# Fitting a minibinder to the helix and strand of a universal stress protein

A lone tryptophan sat at one end of the site studied here, on a universal stress protein from Cystobacterineae. It belonged to a strand running beside a long helix, and together they presented a mixture of hydrophobic, polar and positively charged side chains.

Target sequence: MIHSVLIPVDLLPNSERVVERTALLPLAATAKVTLLHVVPKLGLRRAGQHVEEDALKALKTLGRKLARALPRKAELTTVVKTGTPHVEITRHARSLKPELIVMGRVGSRAFRELFIGSTAERIIRQALLPVLVVRLPARGPYQQPLFALEDDPAAQEVLAFGLQMIPEPRPPLALVHAYDPPLQGLVYPSLSPETLMEHRRHYHQQAIHRMATLLSIAQLSGRIPGLEEASWKHYVRYGSPRMVIPKTVTQRDADLLVLGTQGRSGVAHAFLGTVAGDVLREVPCDVLVVPPRHTPKGRTRKLRRANR

The binder was a helical miniprotein of 63 residues.

Starting sequence: MTREEMRKEAKRLARKILYAQDHGEDVDLFDAAKLLNLNIALEGSDDLVAQMDKMEKEIKEDE

Predicted starting complex, target first:
Amino acid sequence: MIHSVLIPVDLLPNSERVVERTALLPLAATAKVTLLHVVPKLGLRRAGQHVEEDALKALKTLGRKLARALPRKAELTTVVKTGTPHVEITRHARSLKPELIVMGRVGSRAFRELFIGSTAERIIRQALLPVLVVRLPARGPYQQPLFALEDDPAAQEVLAFGLQMIPEPRPPLALVHAYDPPLQGLVYPSLSPETLMEHRRHYHQQAIHRMATLLSIAQLSGRIPGLEEASWKHYVRYGSPRMVIPKTVTQRDADLLVLGTQGRSGVAHAFLGTVAGDVLREVPCDVLVVPPRHTPKGRTRKLRRANR
Amino acid sequence: MTREEMRKEAKRLARKILYAQDHGEDVDLFDAAKLLNLNIALEGSDDLVAQMDKMEKEIKEDE
Repeated sequence: MIHSVLIPVDLLPNSERVVERTALLPLAATAKVTLLHVVPKLGLRRAGQHVEEDALKALKTLGRKLARALPRKAELTTVVKTGTPHVEITRHARSLKPELIVMGRVGSRAFRELFIGSTAERIIRQALLPVLVVRLPARGPYQQPLFALEDDPAAQEVLAFGLQMIPEPRPPLALVHAYDPPLQGLVYPSLSPETLMEHRRHYHQQAIHRMATLLSIAQLSGRIPGLEEASWKHYVRYGSPRMVIPKTVTQRDADLLVLGTQGRSGVAHAFLGTVAGDVLREVPCDVLVVPPRHTPKGRTRKLRRANR
Repeated sequence: MTREEMRKEAKRLARKILYAQDHGEDVDLFDAAKLLNLNIALEGSDDLVAQMDKMEKEIKEDE
């Protein structure tokens, strides 16, 4: 059950899809839901207070639609901020510490070409919590979830949080793993067909071993309810993740793709890998991006005293 | 489950995985996870690749 959700919206027509999707998520009866809109700064042509009042009115209208679909004991808060969208959304997320951010994609592809990354990609890199990017009409619970599993720090949380997002009874699920041995078969034209076949079998077996290990750990943890009871289709495919994952999305007609970020490397802003960013921009379905589980730093007195 | 039952199940899973691999079919990753766990219980090893190589050789000798 999801207990706290932050929903940044741009108040364009696709904002209704974001709100409708949120209402279909497995929310706790007492879930705390925050609708947030960020009004951009309007240089010399500003109408600041009137724009914020208009934005709040539109946001409350969207909020009433959401409130009708929420559990009766859920709390809905509407918030308007002025500033840069990804900065204010990340700042608000750090204050609220929601379990999930649910948002739409930024504008058209034309506007995306003007930025290094989309607003969603920047939030994913900075928020360090699960982000659901909504693209599809919210016509019901997800029916074709696809999990992109990689041998990285996020793998266990991809399984755990991804399954938590899919209410029981669960539909048939799919798992995709791409394995790409570096620059091998094409640079050795003298290799016999038999040798090339054994080379591919070897790397395929290694890929199976890595995935089997991850699934064994997930099973033995006991922290992922329904993992073994679900019906899974497995796609272990030769190729780069950038090519394999979108192809599998198309092949499965997936309505949800669950994928992880690269592992944490301290304070680096490259938390979201190039592959995940490319996939996020290209797939037509909803995308849940899951960071690694926060490893408890232990109970340090310095951290507790700093908060006093 | 007895050790003999575990060995029988491990051989069954290995044949199934090898068949899928050899025919370009999708391998069931929970089968592979179960085989890994059986190998740990039987041999104390988590080396699935070595286990599969050994079992493939045994299966070829039976053919």

Nothing here was measured: the structures were predicted, and every judgment about binding was drawn from them. Each mutant was made from the best design so far, called the reference, and compared with it. All edits were to the binder, and every residue numbered above 100 belongs to the target.

## The first loop and the start of helix 2

The first mutant was D22E/D28E/L29Q. Binder D22 formed a salt bridge with target R201, and D28 grazed H234. L29 nestled among target I208, M211, L215, H234 and V236, while its backbone hydrogen-bonded to H234. The calculation strongly disfavored this mutant. No reliable placement on the target emerged. Putting a polar amide into leucine's largely hydrophobic surroundings was a plausible cause, although the edits were not tested apart.

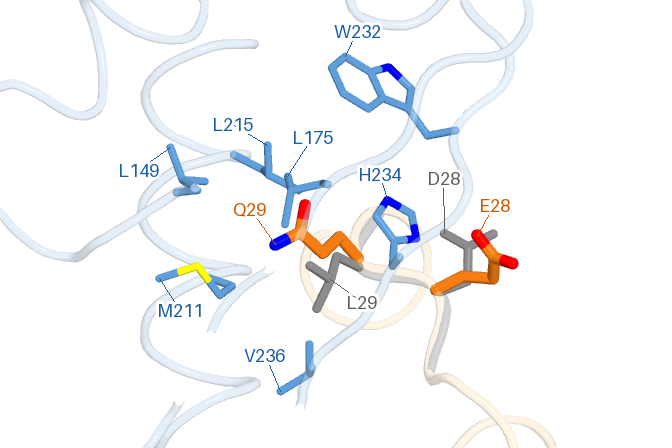
Binder edits L29Q and D28E are overlaid on the reference pose near target M211, L215, H234 and V236, with old side chains gray, new ones orange and target residues blue. Here and below, any dashes link polar atoms that lie close in one sampled model; the description keeps to bonds found in a majority of the models.

Next came F30L/A33D/D47N. Binder F30 lay against target L215, Q219, L227, W232 and H234, A33 rested on A212 and S216, and D47 only brushed H209. By the model, this mutant was far less likely to bind. Its position on the target became uncertain. Losing the aromatic ring or pressing a carboxylate against the target helix could each have done harm, but no single edit could be blamed.

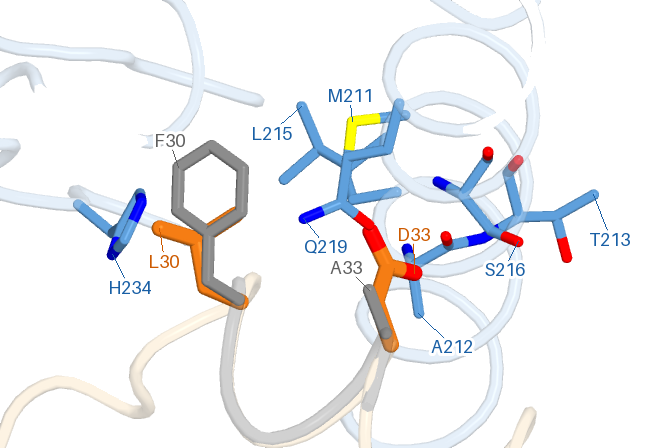
Binder edits F30L and A33D are overlaid on the reference pose beside target A212, L215, S216, Q219 and H234.

## Along the polar stretch of the target helix

Q21V changed a glutamine in binder helix 1 that lay against target R201, H204 and Q205, hydrogen-bonding to the backbone of R201 and to both of the others. The edit was computed to be unfavorable. Valine scarcely reached R201, and binder V49 lost its contact with H209. A short hydrocarbon side chain cannot replace an amide's hydrogen bonds, which probably explained the cost.

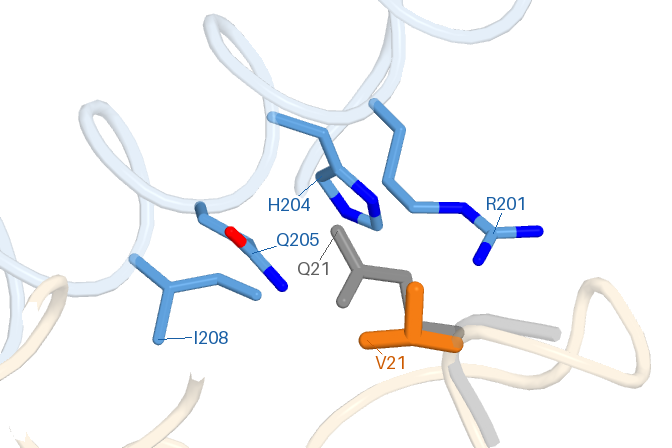
Binder edit Q21V is shown with target R201, H204, Q205 and I208.

In binder helix 3, L48I replaced a leucine that leaned on target H209. The calculation had no real preference, and the reference was kept. Isoleucine met the same histidine, suggesting that this contact tolerated either branching pattern in a hydrophobic side chain of that size.

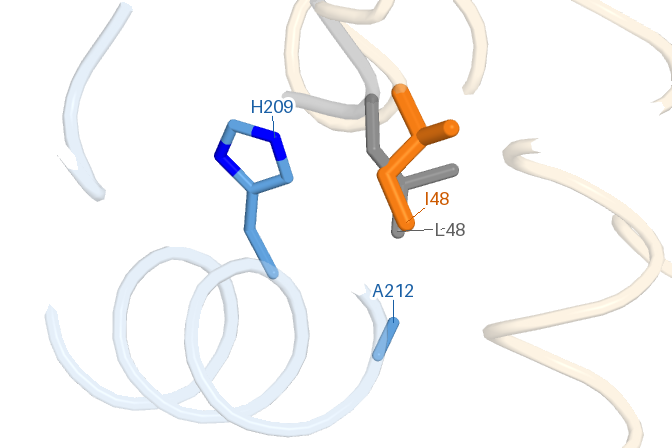
Binder edit L48I is shown beside target H209 and A212.

D47I altered the neighboring loop residue, an aspartate in marginal contact with target H209. This mutant was much less likely to bind, by the model. Isoleucine found no lasting partner, while binder L48 lost H209 and V49 lost Q205 and Q206. Aspartate often stabilizes the beginning of a helix, so D47 may have helped hold helix 3 in position.

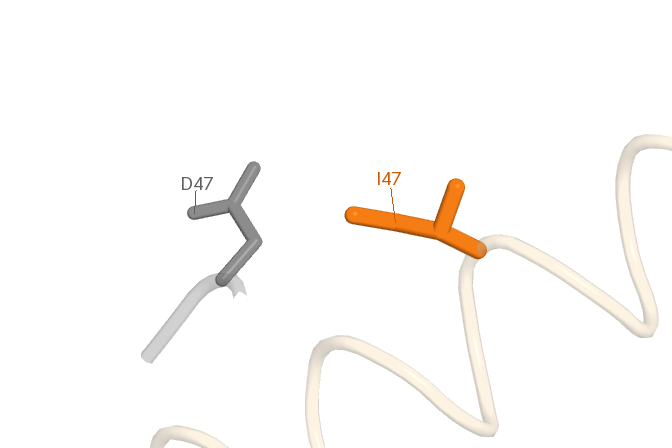
Binder edit D47I is shown with the old binder overlaid on the new pose and no target residue near enough to draw.

## Around the groove between helix and strand

D26E/A32R/V49L spanned the interface. Binder D26 formed salt bridges with target K233 and R237 and touched H234, A32 skimmed I208 and A212, and V49 sat against Q205, Q206 and H209. The combination was computed to be highly unfavorable. The model could not place it with confidence, leaving no new contacts to inspect. Every edit lengthened a side chain, so crowding was one possible explanation.

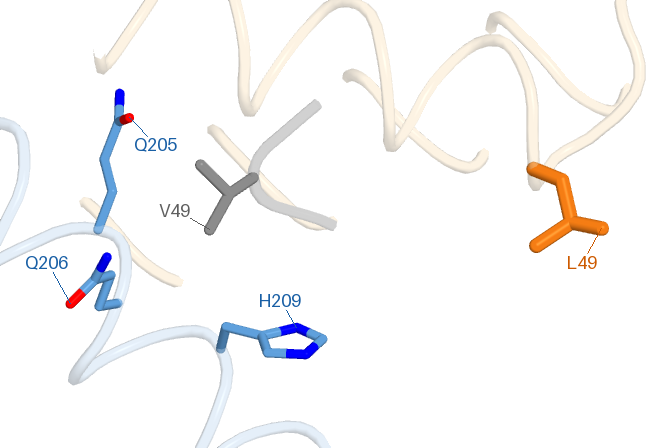
Binder edit V49L is overlaid on the reference pose with target Q205, Q206 and H209.

A32Q changed only the helix 2 alanine that lightly touched target I208 and A212. It was heavily disfavored by the calculation. Again there was no trustworthy bound arrangement. Together with the mutant containing A32R, this suggested that position 32 had little room for a long polar side chain. A residue with few contacts can matter because it is small.

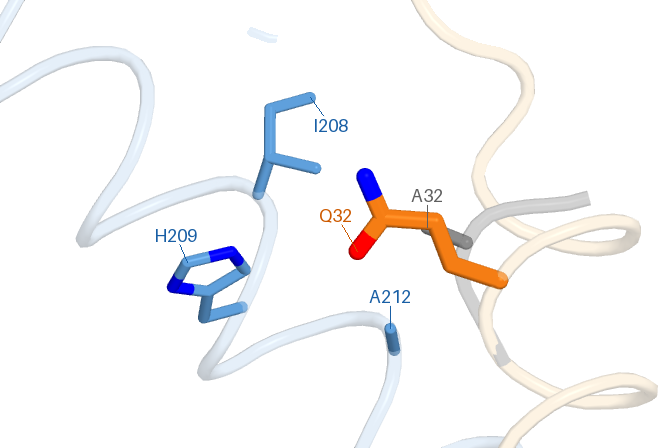
Binder edit A32Q is shown with target I208, H209 and A212.

F30D put aspartate in place of the ring that met target L215, Q219, L227, W232 and H234. Binding became far less likely, by the model. No dependable pose remained. The edit presumably removed a broad nonpolar contact while introducing a charge that would be costly to pull out of water.

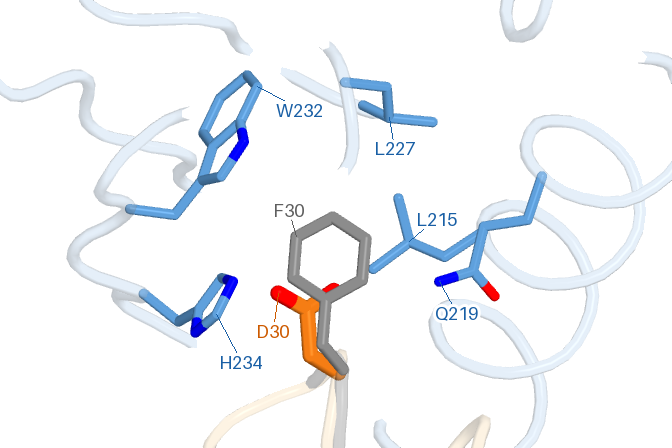
Binder edit F30D is overlaid on the reference pose among target L215, Q219, L227, W232 and H234.

V27H exchanged a loop valine that rested on target I208. The calculation disfavored it by a wide margin. Histidine kept that contact and also reached H204, but binder Q21 lost its packing against H204 and its hydrogen bonds to H204 and Q205. The larger ring seemed to have gained a contact at its neighbor's expense.

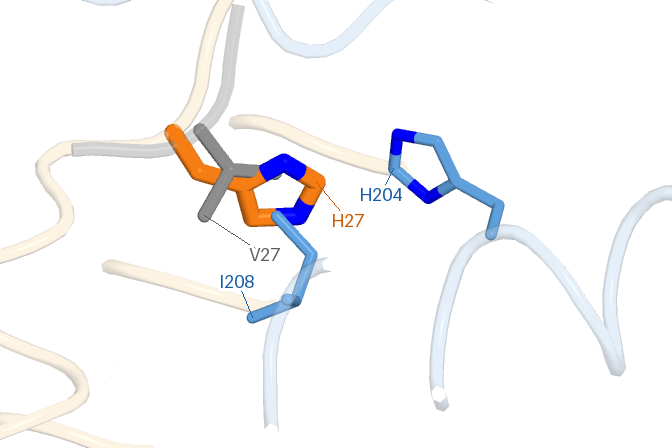
Binder edit V27H is shown next to target H204 and I208.

## Both ends of the target helix

D53K reversed the charge of a helix 3 residue that just grazed target Q205. The calculation favored this mutant, and it became the reference. Lysine made only glancing contact with H202 and Q205, and binder V49 lost its contact with H209, so the contacts did not explain the gain. A better charge balance on the acidic binder was one possibility.

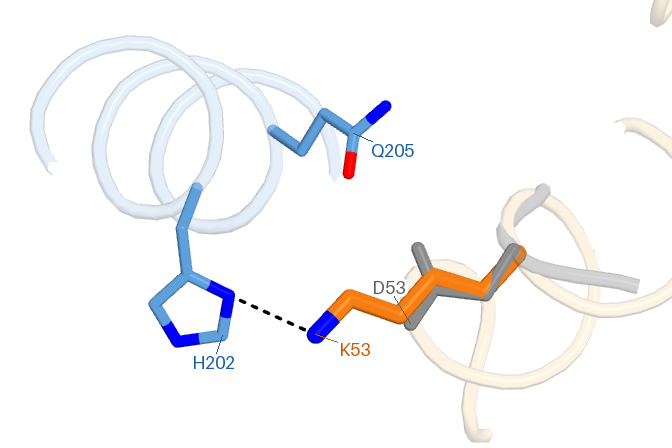
Binder edit D53K is shown near target H202 and Q205.

With K53 in place, Q21V was tried again, removing the glutamine that still hydrogen-bonded to target H204, Q205 and the R201 backbone. By the model, the mutant was less likely to bind than the reference. This time valine settled against H204, but that contact apparently did not repay the lost hydrogen bonds.

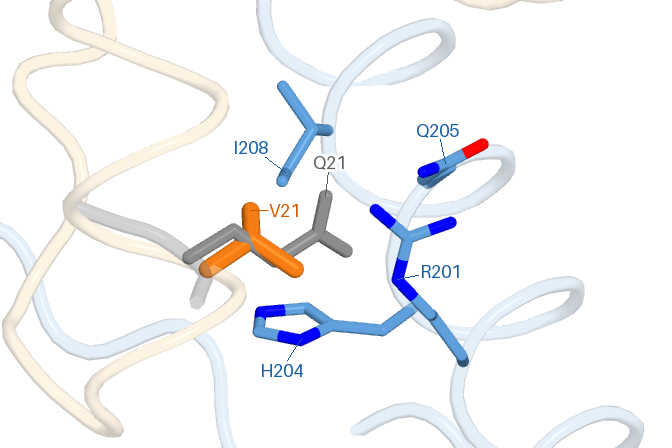
Binder edit Q21V is shown among target R201, H204, Q205 and I208.

Q21V/A33V/N37R joined the same edit to two in helix 2. Binder Q21 had the contacts just described, A33 lay on target A212 and S216, and N37 hydrogen-bonded to S216. This set was computed to be favorable, and all three edits were carried forward.

Binder V21 touched H204, and V33 added L215 to alanine's former partners. R37 hydrogen-bonded to S216, including its backbone, and to Q219, while lying along Q219 and L220. Elsewhere, binder D26 gained packing against K233 and Y235, M52 reached Q205, and L36 lost T213. Since Q21V alone had been disfavored, the fuller hydrophobic fit at 33, the longer reach at 37, or both probably supplied the benefit. Their shares could not be separated.

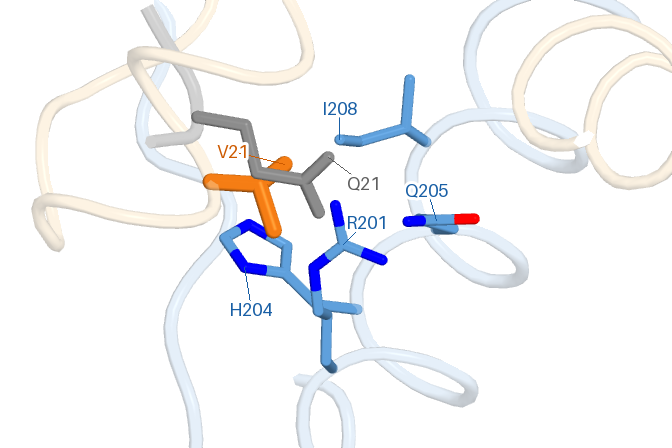
Binder edit Q21V, from Q21V/A33V/N37R, is shown with target R201, H204, Q205 and I208.

## The rim of the interface

Q51F replaced a helix 3 glutamine that had no persistent contact with the target. The model made this mutant more likely to bind, and it took over as the reference. Phenylalanine had no steady target partner either, but binder L18 now met Q205. The ring may have adjusted how the binder's helices sat together, though that indirect effect remained a guess.

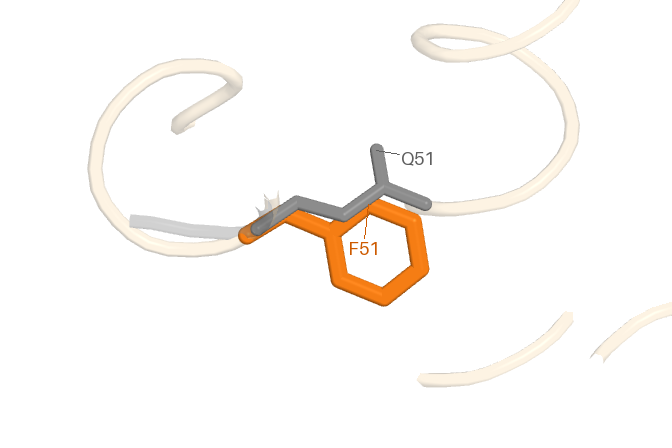
Binder edit Q51F is shown with no target residue close enough to draw.

D28Y placed an aromatic ring at the loop position where aspartate brushed target H234. The change was computed to be roughly neutral and was not kept. Tyrosine made fuller contact with H234, but extra packing at this edge apparently added little.

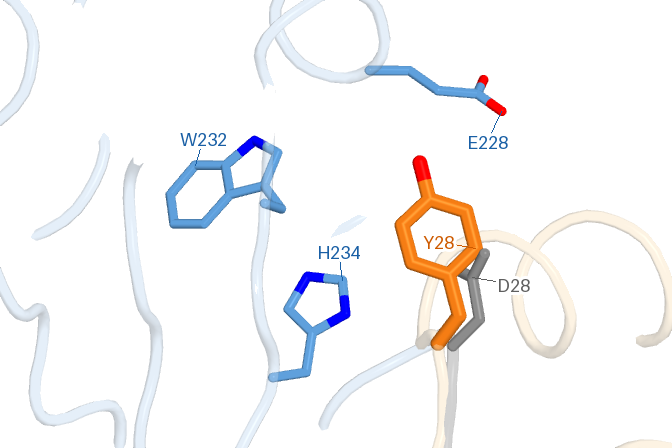
Binder edit D28Y is shown with target E228, W232 and H234.

In L18D/D22V/V27H, the outgoing binder residues were L18 against target Q205, D22 in its salt bridge with R201, and V27 against I208. The calculation strongly disfavored the result. D18 took up a salt bridge with R201, V22 hardly touched that arginine, and binder V21 gained contact with it. H27 stayed on I208. V27H had been costly alone in an earlier reference and was a reasonable suspect, but relocating the charge and losing the leucine could also have contributed.

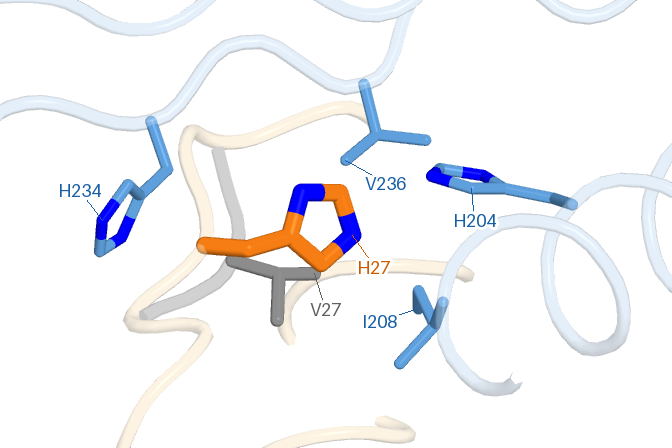
Binder edit V27H is shown with target H204, I208, H234 and V236.

R37Y swapped out the helix 2 arginine, which in this reference hydrogen-bonded to target Q219. The mutant was far less likely to bind, by the model. The binder shifted on the target, and tyrosine found no stable contact. Binder L18, D26 and F30 lost their contacts with Q205, Y235 and L227, respectively. A rigid ring probably could not reproduce the polar contacts that asparagine or arginine had made here.

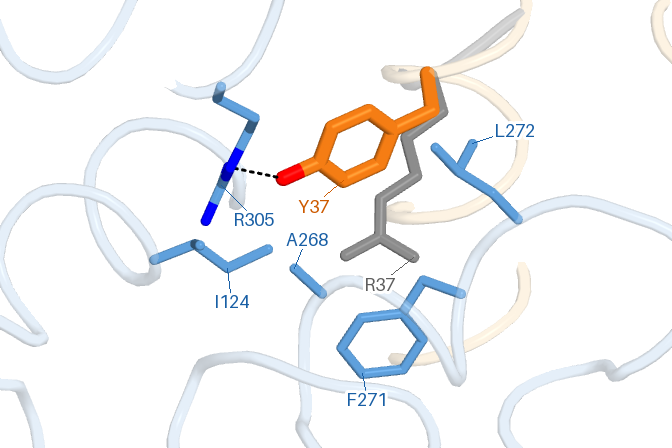
Binder edit R37Y is shown with the old binder overlaid on the new pose, near target I124, A268, F271, L272 and R305.

## The whole interface

The best design carried Q21V/A33V/N37R/Q51F/D53K. The calculation favored it greatly over the starting design and predicted its interface with confidence.

Final sequence: MTREEMRKEAKRLARKILYAVDHGEDVDLFDAVKLLRLNIALEGSDDLVAFMKKMEKEIKEDE

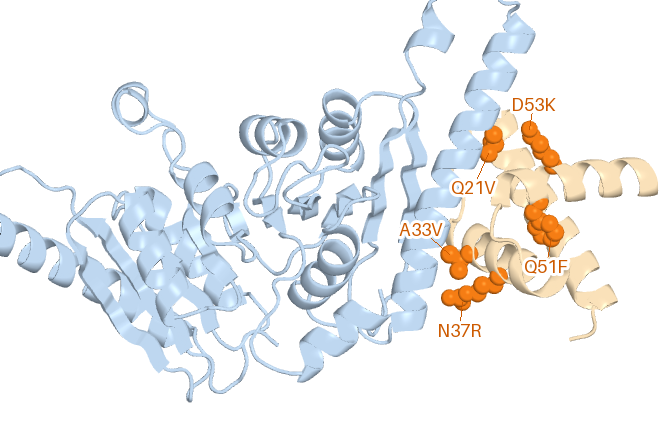
The final complex is shown with the target pale blue, the binder pale orange and the side chains that differ from the start as orange spheres.

The predictions favored a hydrophobic center, with binder L29 and aromatic F30 bridging the target's helix and strand around L215 and H234, and F30 reaching W232. Compact side chains suited the positions nearby: valine at 27, alanine at 32 and, as part of a combined edit, valine at 33. Around this center, acidic binder residues met the target's positive charges, D22 and E56 pairing with R201 and D26 with K233 and R237. Position 37 suited a flexible hydrogen-bond donor directed toward target S216 or Q219, while nonpolar L18, L48, V49 and M52 covered the stretch from Q205 to H209. Binder F51 and K53 were favored despite little or no direct contact.

The calculations argued against a charge at binder position 30, a long side chain at 32, histidine at 27, tyrosine at 37 and isoleucine in place of D47. Less certainly, they also argued against polar replacements at 29 and 33. Giving up the hydrogen bonds of Q21 was favored only when the two helix 2 edits came with it.